Questions on a small binder and a phosphatase surface

The target is a tyrosine-specific protein phosphatase domain-containing protein from Eumalacostraca, a large group of crustaceans; the chain shown may be only one of its domains. The binder is a 78-residue miniprotein. Structures and outcomes here are computed, not measured: each binding effect is a prediction, scored on a modelled interface.

Target sequence: MEGVGHIVTLSQEKQPPAGCTERGVHCHLIDVPEFSAPTMAQVDKFIGICEWSHGTGSVVCVHCRMGLGRTGTMLACYLVKYFNKTPQKAIAQIRQLRPYSIETQEQEDAVKDYYEYIRSSLKTNKTNKQSFINRFFCT

Starting binder: MKYKFDSDDKDSGVDAIISDGEIYFPFKLKRVENGKEVESYAFFRIDKNGEIVEADDKEVKSSSRALDVAIEYLNKRR

In the starting model, the binder's first strand runs beside a target strand, where D15 and A16 pair with V62 and I18 pairs with V60, backbone to backbone. D15 also hydrogen-bonds to T71, to the backbone of C64 and, through its own backbone, to R98. The binder's F25, F27, F44, I46 and I52 gather around the target's L97. Its second helix rests L67, I71 and L74 on C61, V4 and V59, while loop residue F5 lies against R98. Each mutant below is compared with the working design, which starts as this one and is replaced whenever a mutant is predicted to bind better.

1. The loop residue F5 touches the target's R98, and I23, on the second strand, touches L75 and Y78. Summarise the predicted binding consequence of F5W+I23M. Essentially unaltered binding, so the working design stays. W5 keeps R98 and also reaches L68, while M23 keeps both of its partners. Probably little changes because each position still carries a large, mostly nonpolar side chain.

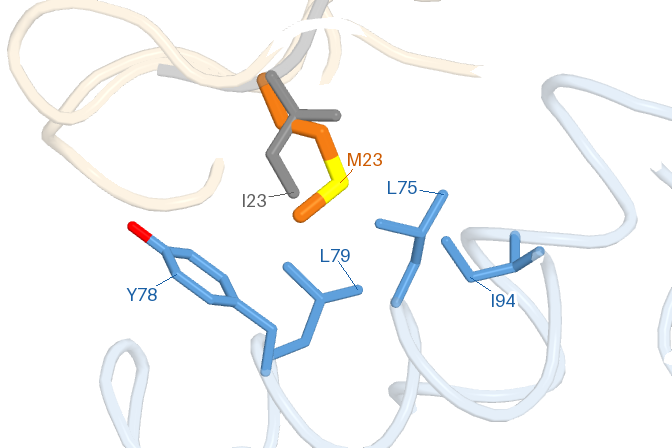
Close-up of I23M with the target's L75, Y78, L79 and I94; the old side chain is gray, the new one orange and the target's residues blue. Throughout, dashed lines are the polar contacts of just the one model drawn; the text goes by what most predictions agree on, which may be fewer bonds.

2. N75 sits near the end of the binder's second helix, only grazing the target's M1 and E2. Is the N75E mutant a stronger or weaker predicted binder than the working design? Neither; it is about on par, and is not carried forward. E75 makes no steady contact with the target. The likely reason is that there was little contact here to lose.

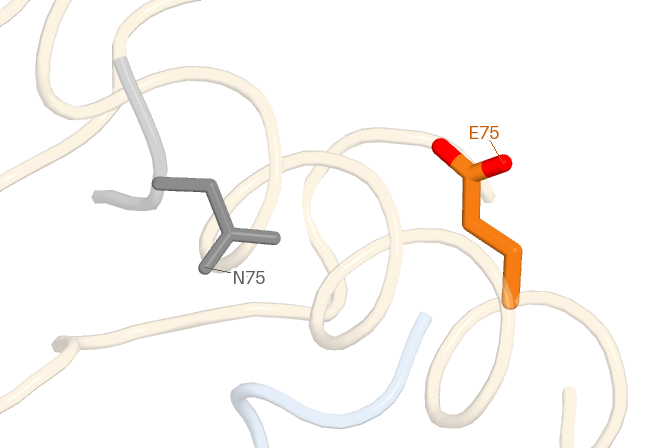
Close-up of N75E, with the old binder laid onto the new pose and no target residue close enough to be drawn.

3. V14 rests on the target's C61, and G50, on the fourth strand, hydrogen-bonds through its backbone to K85 and Q93. Is the V14L+G50T mutant better, worse or the same as the working design? Worse, by prediction, so it is set aside. L14 still touches C61, but T50 merely brushes Q93, and a new backbone bond from the binder's G21 to Y78 does not make up the difference. Losing the two bonds at G50 may be the cause, though the paired mutations cannot be separated.

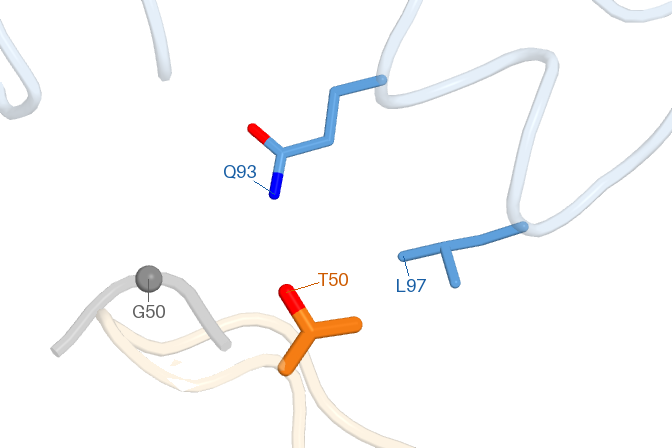
Close-up of G50T with the target's Q93 and L97, the old binder laid onto the new pose.

4. G13, just before the first strand, lightly touches the target's H63. Is the G13S mutant worse at binding the target than the working design? No, it is predicted to be equivalent, and the working design stands. S13 brushes K14, H63 and C64 of the target, while the binder's F44 loses its contact with L97. A small polar side chain making only glancing contacts probably has little to add.

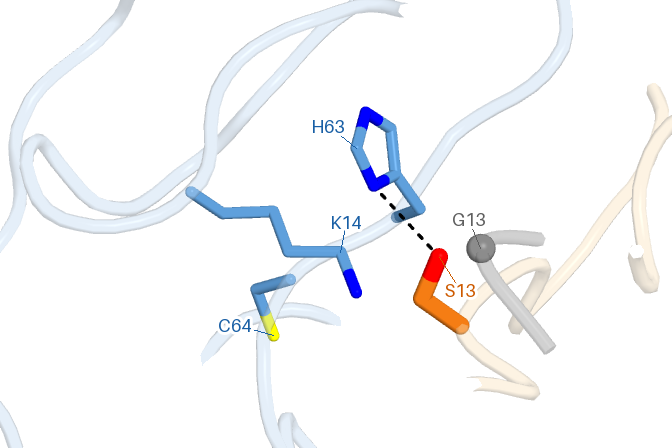
Close-up of G13S with the target's K14, H63 and C64.

5. D15 holds the hydrogen bonds described at the outset and also touches H63, G67 and T71; F44, on the third strand, touches L97. Any binding benefit from D15M+F44Y? Yes, a predicted benefit, and this mutant becomes the working design. The pose shifts. M15 keeps only H63, and Y44 keeps L97. Elsewhere M1 reaches L97, F5 reaches P99 and the backbone of S12 bonds to R98, while V14 loses C61 and L74 loses V59. A gain despite so many lost bonds is not explained by the contacts alone; perhaps methionine is spared the cost of burying a charge. Neither mutation can claim the credit by itself.

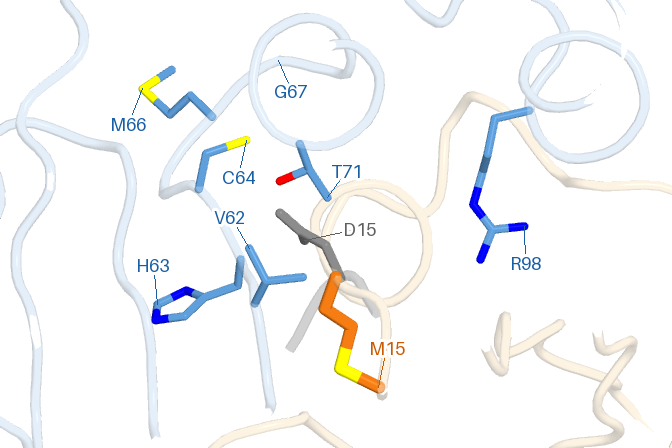
Close-up of D15M with the target's V62, H63, C64, M66, G67, T71 and R98.

6. In the shifted pose V14 pairs with the target's C64, backbone to backbone, and touches M66; V69, on the second helix, has no steady target contact. Imagine a binder that differs from the working design only by V14S+V69A. How would its affinity compare? Higher, by prediction, so both mutations are carried forward. S14 keeps the backbone pairing, its side chain bonds to the backbone of C64, and its own backbone bonds to T71. A69 still touches nothing. The small polar serine probably suits this spot, although a share for V69A is not excluded.

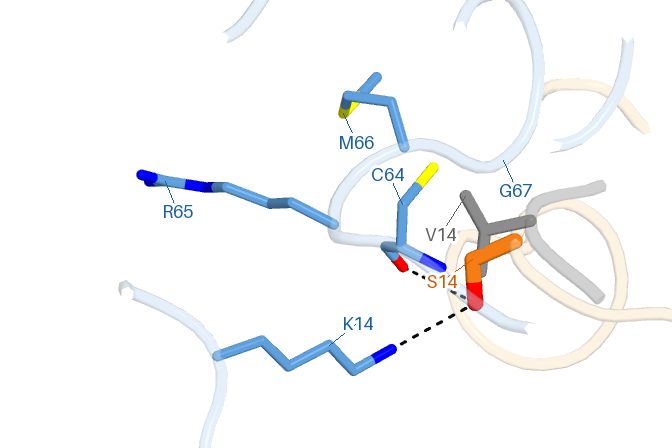
Close-up of V14S with the target's K14, C64, R65, M66 and G67.

7. A42 lies on the binder's third strand, without steady contact with the target. Summarise the predicted consequence of A42I. Enhanced binding, and the mutation joins the working design. I42 has no steady target contact either, so the interface does not explain the gain. The larger nonpolar side chain may help the binder hold its own shape.

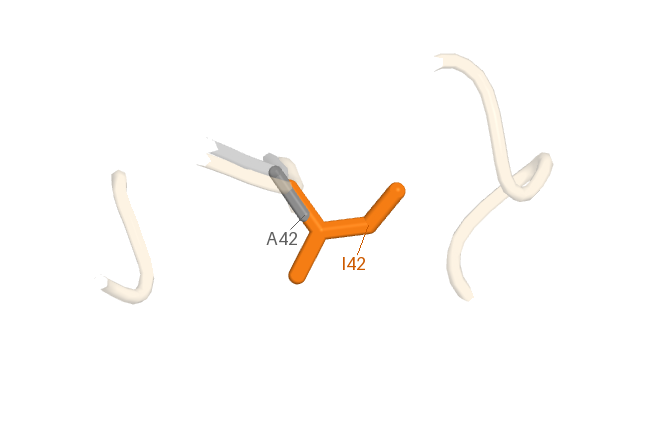
Close-up of A42I, with no target residue close enough to be drawn.

8. F27, on the second strand, lies against the target's L97. Is the F27E mutant a stronger or weaker binder than the working design? Far weaker, by prediction, and it is dropped. E27 finds no steady partner. M15 gains C61 and L67 gains V4, but M1 loses L97, S7 loses Y100 and S14 loses M66. A charged side chain is probably a poor replacement for an aromatic ring against a nonpolar leucine.

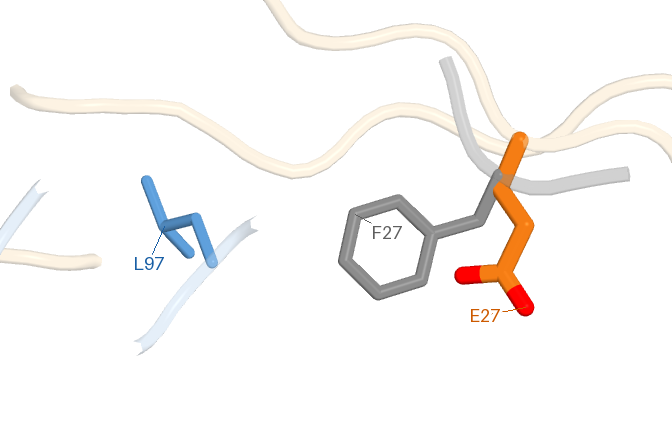
Close-up of F27E with the target's L97.

9. The loop residue S7 touches the target's Y100, and F27 touches L97. Is the S7K+F27E mutant better, worse or the same? Much worse, by prediction, so the working design remains. Neither K7 nor E27 has a steady target contact. M15 gains C61 and the backbone of P26 bonds to R98, but M1 loses L97 and F5 loses R98. Since F27E alone also does far worse, the loss may rest there, and the effect of S7K stays unknown.

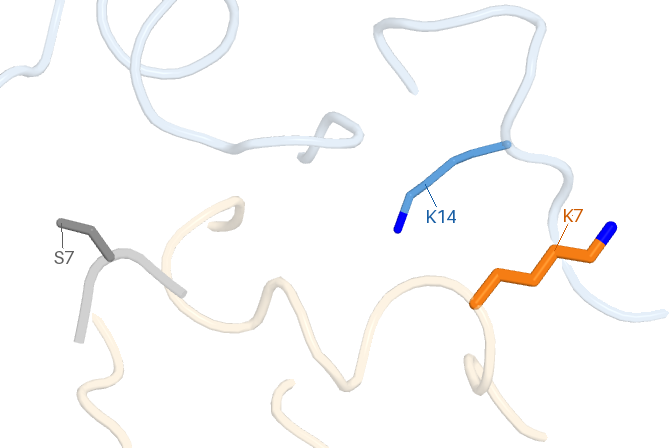
Close-up of S7K with the target's K14, the old binder laid onto the new pose.

10. K61 sits in a loop before the second helix, away from the target. Is the K61S mutant worse at binding than the working design? Yes, far worse by prediction, and it is not kept. S61 touches nothing on the target either. I23 gains L79, while M1 loses L97, F25 loses I94 and L74 loses V59. These scattered changes do not account for so large a drop.

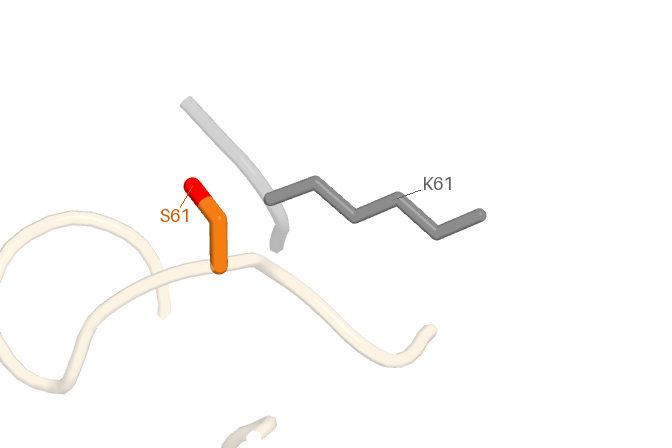
Close-up of K61S, with no target residue close enough to be drawn.

11. I17, on the first strand, touches the target's C61, and F27 touches L97. Any binding benefit from I17F+F27E? None; it is a large predicted liability, and the working design holds. F17 touches V59 as well as C61, and M15, I23 and I71 gain C61, L79 and M1. But E27 has no steady contact, and M1, F5 and S7 lose L97, R98 and Y100. The loss of the ring at position 27 is the likelier cause, as F27E fares just as poorly without I17F.

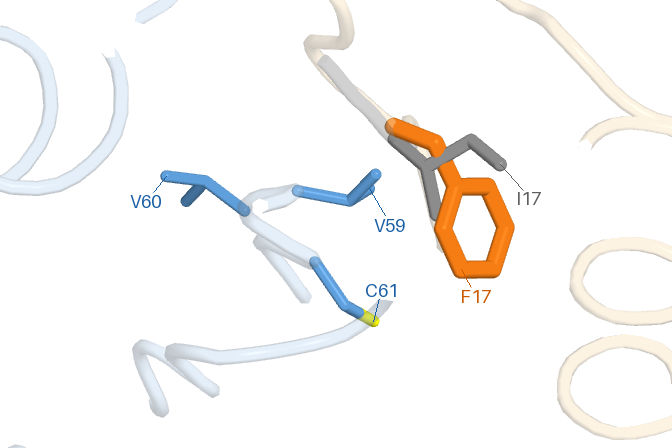
Close-up of I17F with the target's V59, V60 and C61.

12. S12, just ahead of the first strand, bonds through its backbone to the target's R98, and F27 touches L97. If a binder differed from the working design only by S12P+F27E, how would its affinity compare? Much lower, by prediction, so neither mutation is kept. P12 keeps the backbone bond, and E27 has no steady contact. The binder's M1 bonds through its backbone to the target's R23 and Y3 meets I7 and P17, yet M1, F5 and S7 lose L97, R98 and Y100. The charge at position 27 again offers a likely reason; S12P cannot be judged.

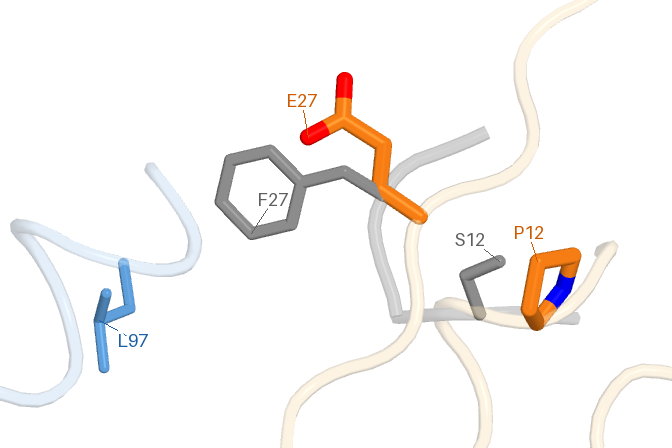
Close-up of S12P and F27E with the target's L97.

13. A55 lies in a loop with no steady target contact, while F27 touches L97. Summarise the predicted consequence of F27E+A55P. Greatly reduced binding; the working design is unchanged. P55 touches nothing, and neither does E27. M15 gains C61, but M1 loses L97, S7 loses Y100 and S14 loses M66. Swapping the ring for a charge could explain this too, leaving the part played by A55P open.

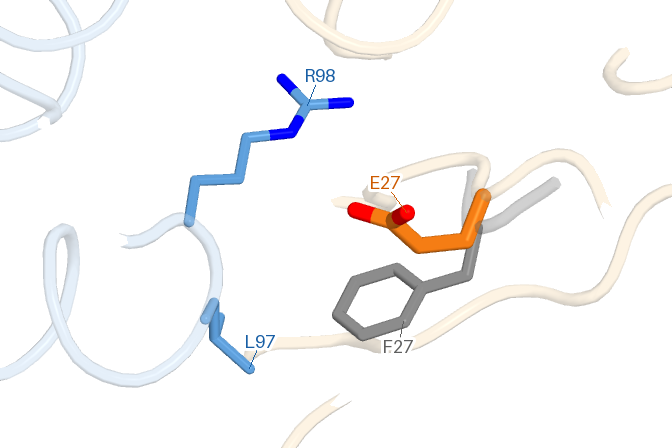
Close-up of F27E with the target's L97 and R98.

14. Y3 and E59 both sit in loops without steady contact with the target. Is the Y3W+E59P mutant a stronger or weaker binder than the working design? Far weaker, by prediction, and it is discarded. The new residues touch nothing steadily. I23 gains L79 and F27 gains R98, but M1 loses L97, F5 loses R98 and S7 loses Y100. Proline restricts the backbone, so E59P may disturb the loop, but Y3W is not ruled out.

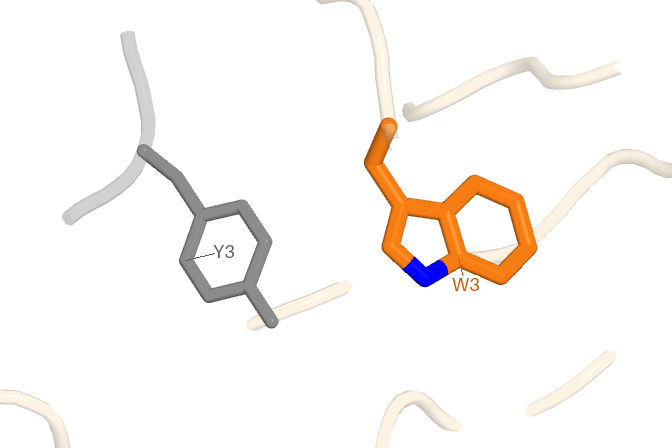
Close-up of Y3W, with the old binder laid onto the new pose and no target residue close enough to be drawn.

15. I17 touches the target's C61, and S63, in the loop leading to the second helix, touches nothing steadily. Is the I17F+S63N mutant better, worse or the same? Worse, by prediction, so the working design stays. F17 reaches V4, V59 and C61, M15 gains C61 and I23 gains L79. Against that, S7 loses Y100, and S14 loses its packing on C64 and its backbone bond to T71. The bulkier ring may disturb its neighbours, though S63N could contribute.

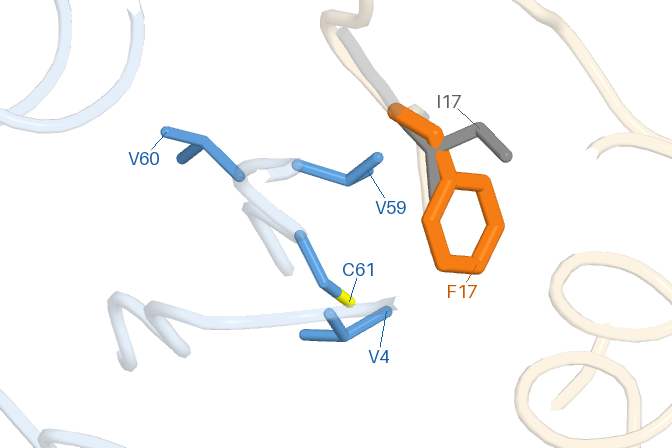
Close-up of I17F with the target's V4, V59, V60 and C61.

16. I17 rests on C61, and D47, on the third strand, grazes the target's F83. Is the I17R+D47E mutant worse at binding than the working design? Yes, far worse by prediction, and it goes no further. The model does not settle on a reliable placement for this mutant, so its new contacts cannot be read. A positive charge in place of a nonpolar side chain at position 17 is a plausible cause, but D47E is not cleared.

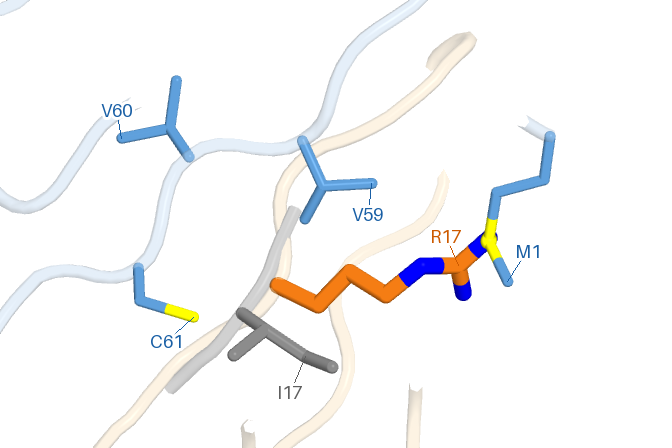
Close-up of I17R with the target's M1, V59, V60 and C61.

17. D47 and its loop neighbour K48 both graze the target's F83. Any binding benefit from D47Y+K48V? None; it is predicted to be a serious liability, and the working design is kept. Y47 touches L79, F83 and Q93 and hydrogen-bonds to Q93, while V48 has no steady contact. M15 gains C61 and I18 gains L75, but S7 loses Y100, and F27 and Y44 both lose L97. The new local contacts may cost more than they give, by weakening the aromatic grip on L97.

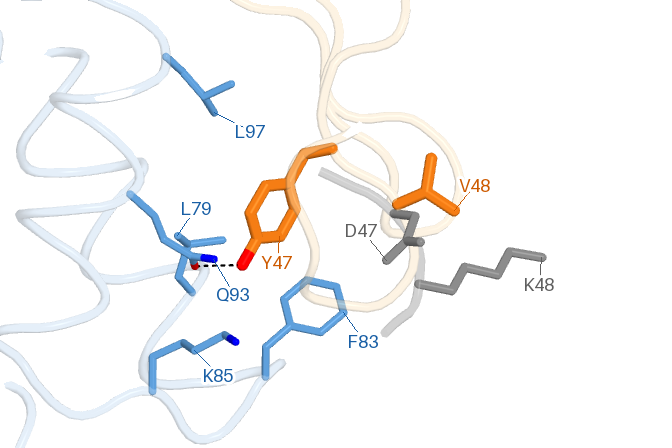
Close-up of D47Y and K48V with the target's L79, F83, K85, Q93 and L97.

The best design overall carries D15M, F44Y, V14S, V69A and A42I, and is predicted to bind far better than the starting one.

Final binder: MKYKFDSDDKDSGSMAIISDGEIYFPFKLKRVENGKEVESYIFYRIDKNGEIVEADDKEVKSSSRALDAAIEYLNKRR

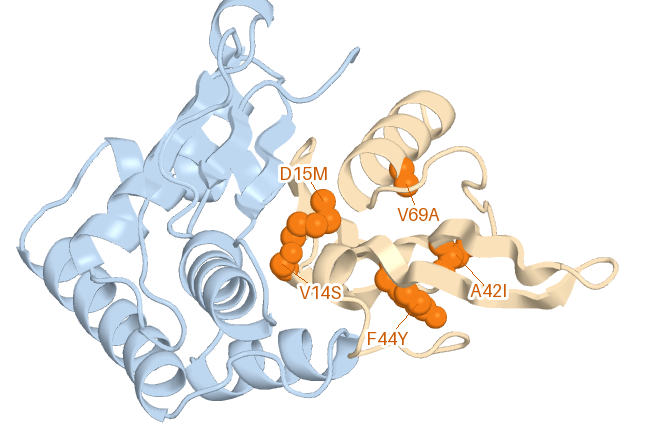
The whole final complex, target pale blue and binder pale orange, with the side chains that differ from the start as orange spheres.

What does this target want from a binder? The predictions favor a nonpolar, largely aromatic cluster around the target's L97, built from F25, F27, Y44, I46 and I52, with M1 close by. Position 27 gives the clearest lesson: glutamate there is far worse alone and in every combination tried. Position 44 keeps its contact as either phenylalanine or tyrosine.

Along the first strand, backbone pairing with V60, V62 and C64 goes with a small polar serine at 14, methionine at 15 and isoleucine at 17. The first two arrived with partner mutations, so their separate shares are unproven. Phenylalanine and arginine at 17 appear only in losing pairs, which makes isoleucine the safer choice. Glycine at 50, with its backbone bonds to K85 and Q93, also looks worth keeping, though it was tested only alongside V14L.

Around R98, position 5 wants a large aromatic; tryptophan seems to serve as well as phenylalanine. Position 23 accepts isoleucine or methionine, while 13 and 75 appear tolerant of the single changes tried. Changes at 47 and 48 are best approached with caution, since more contacts there came with much weaker predicted binding. Residues away from the target matter as well: A42I helps and K61S hurts badly, neither for a reason visible at the interface.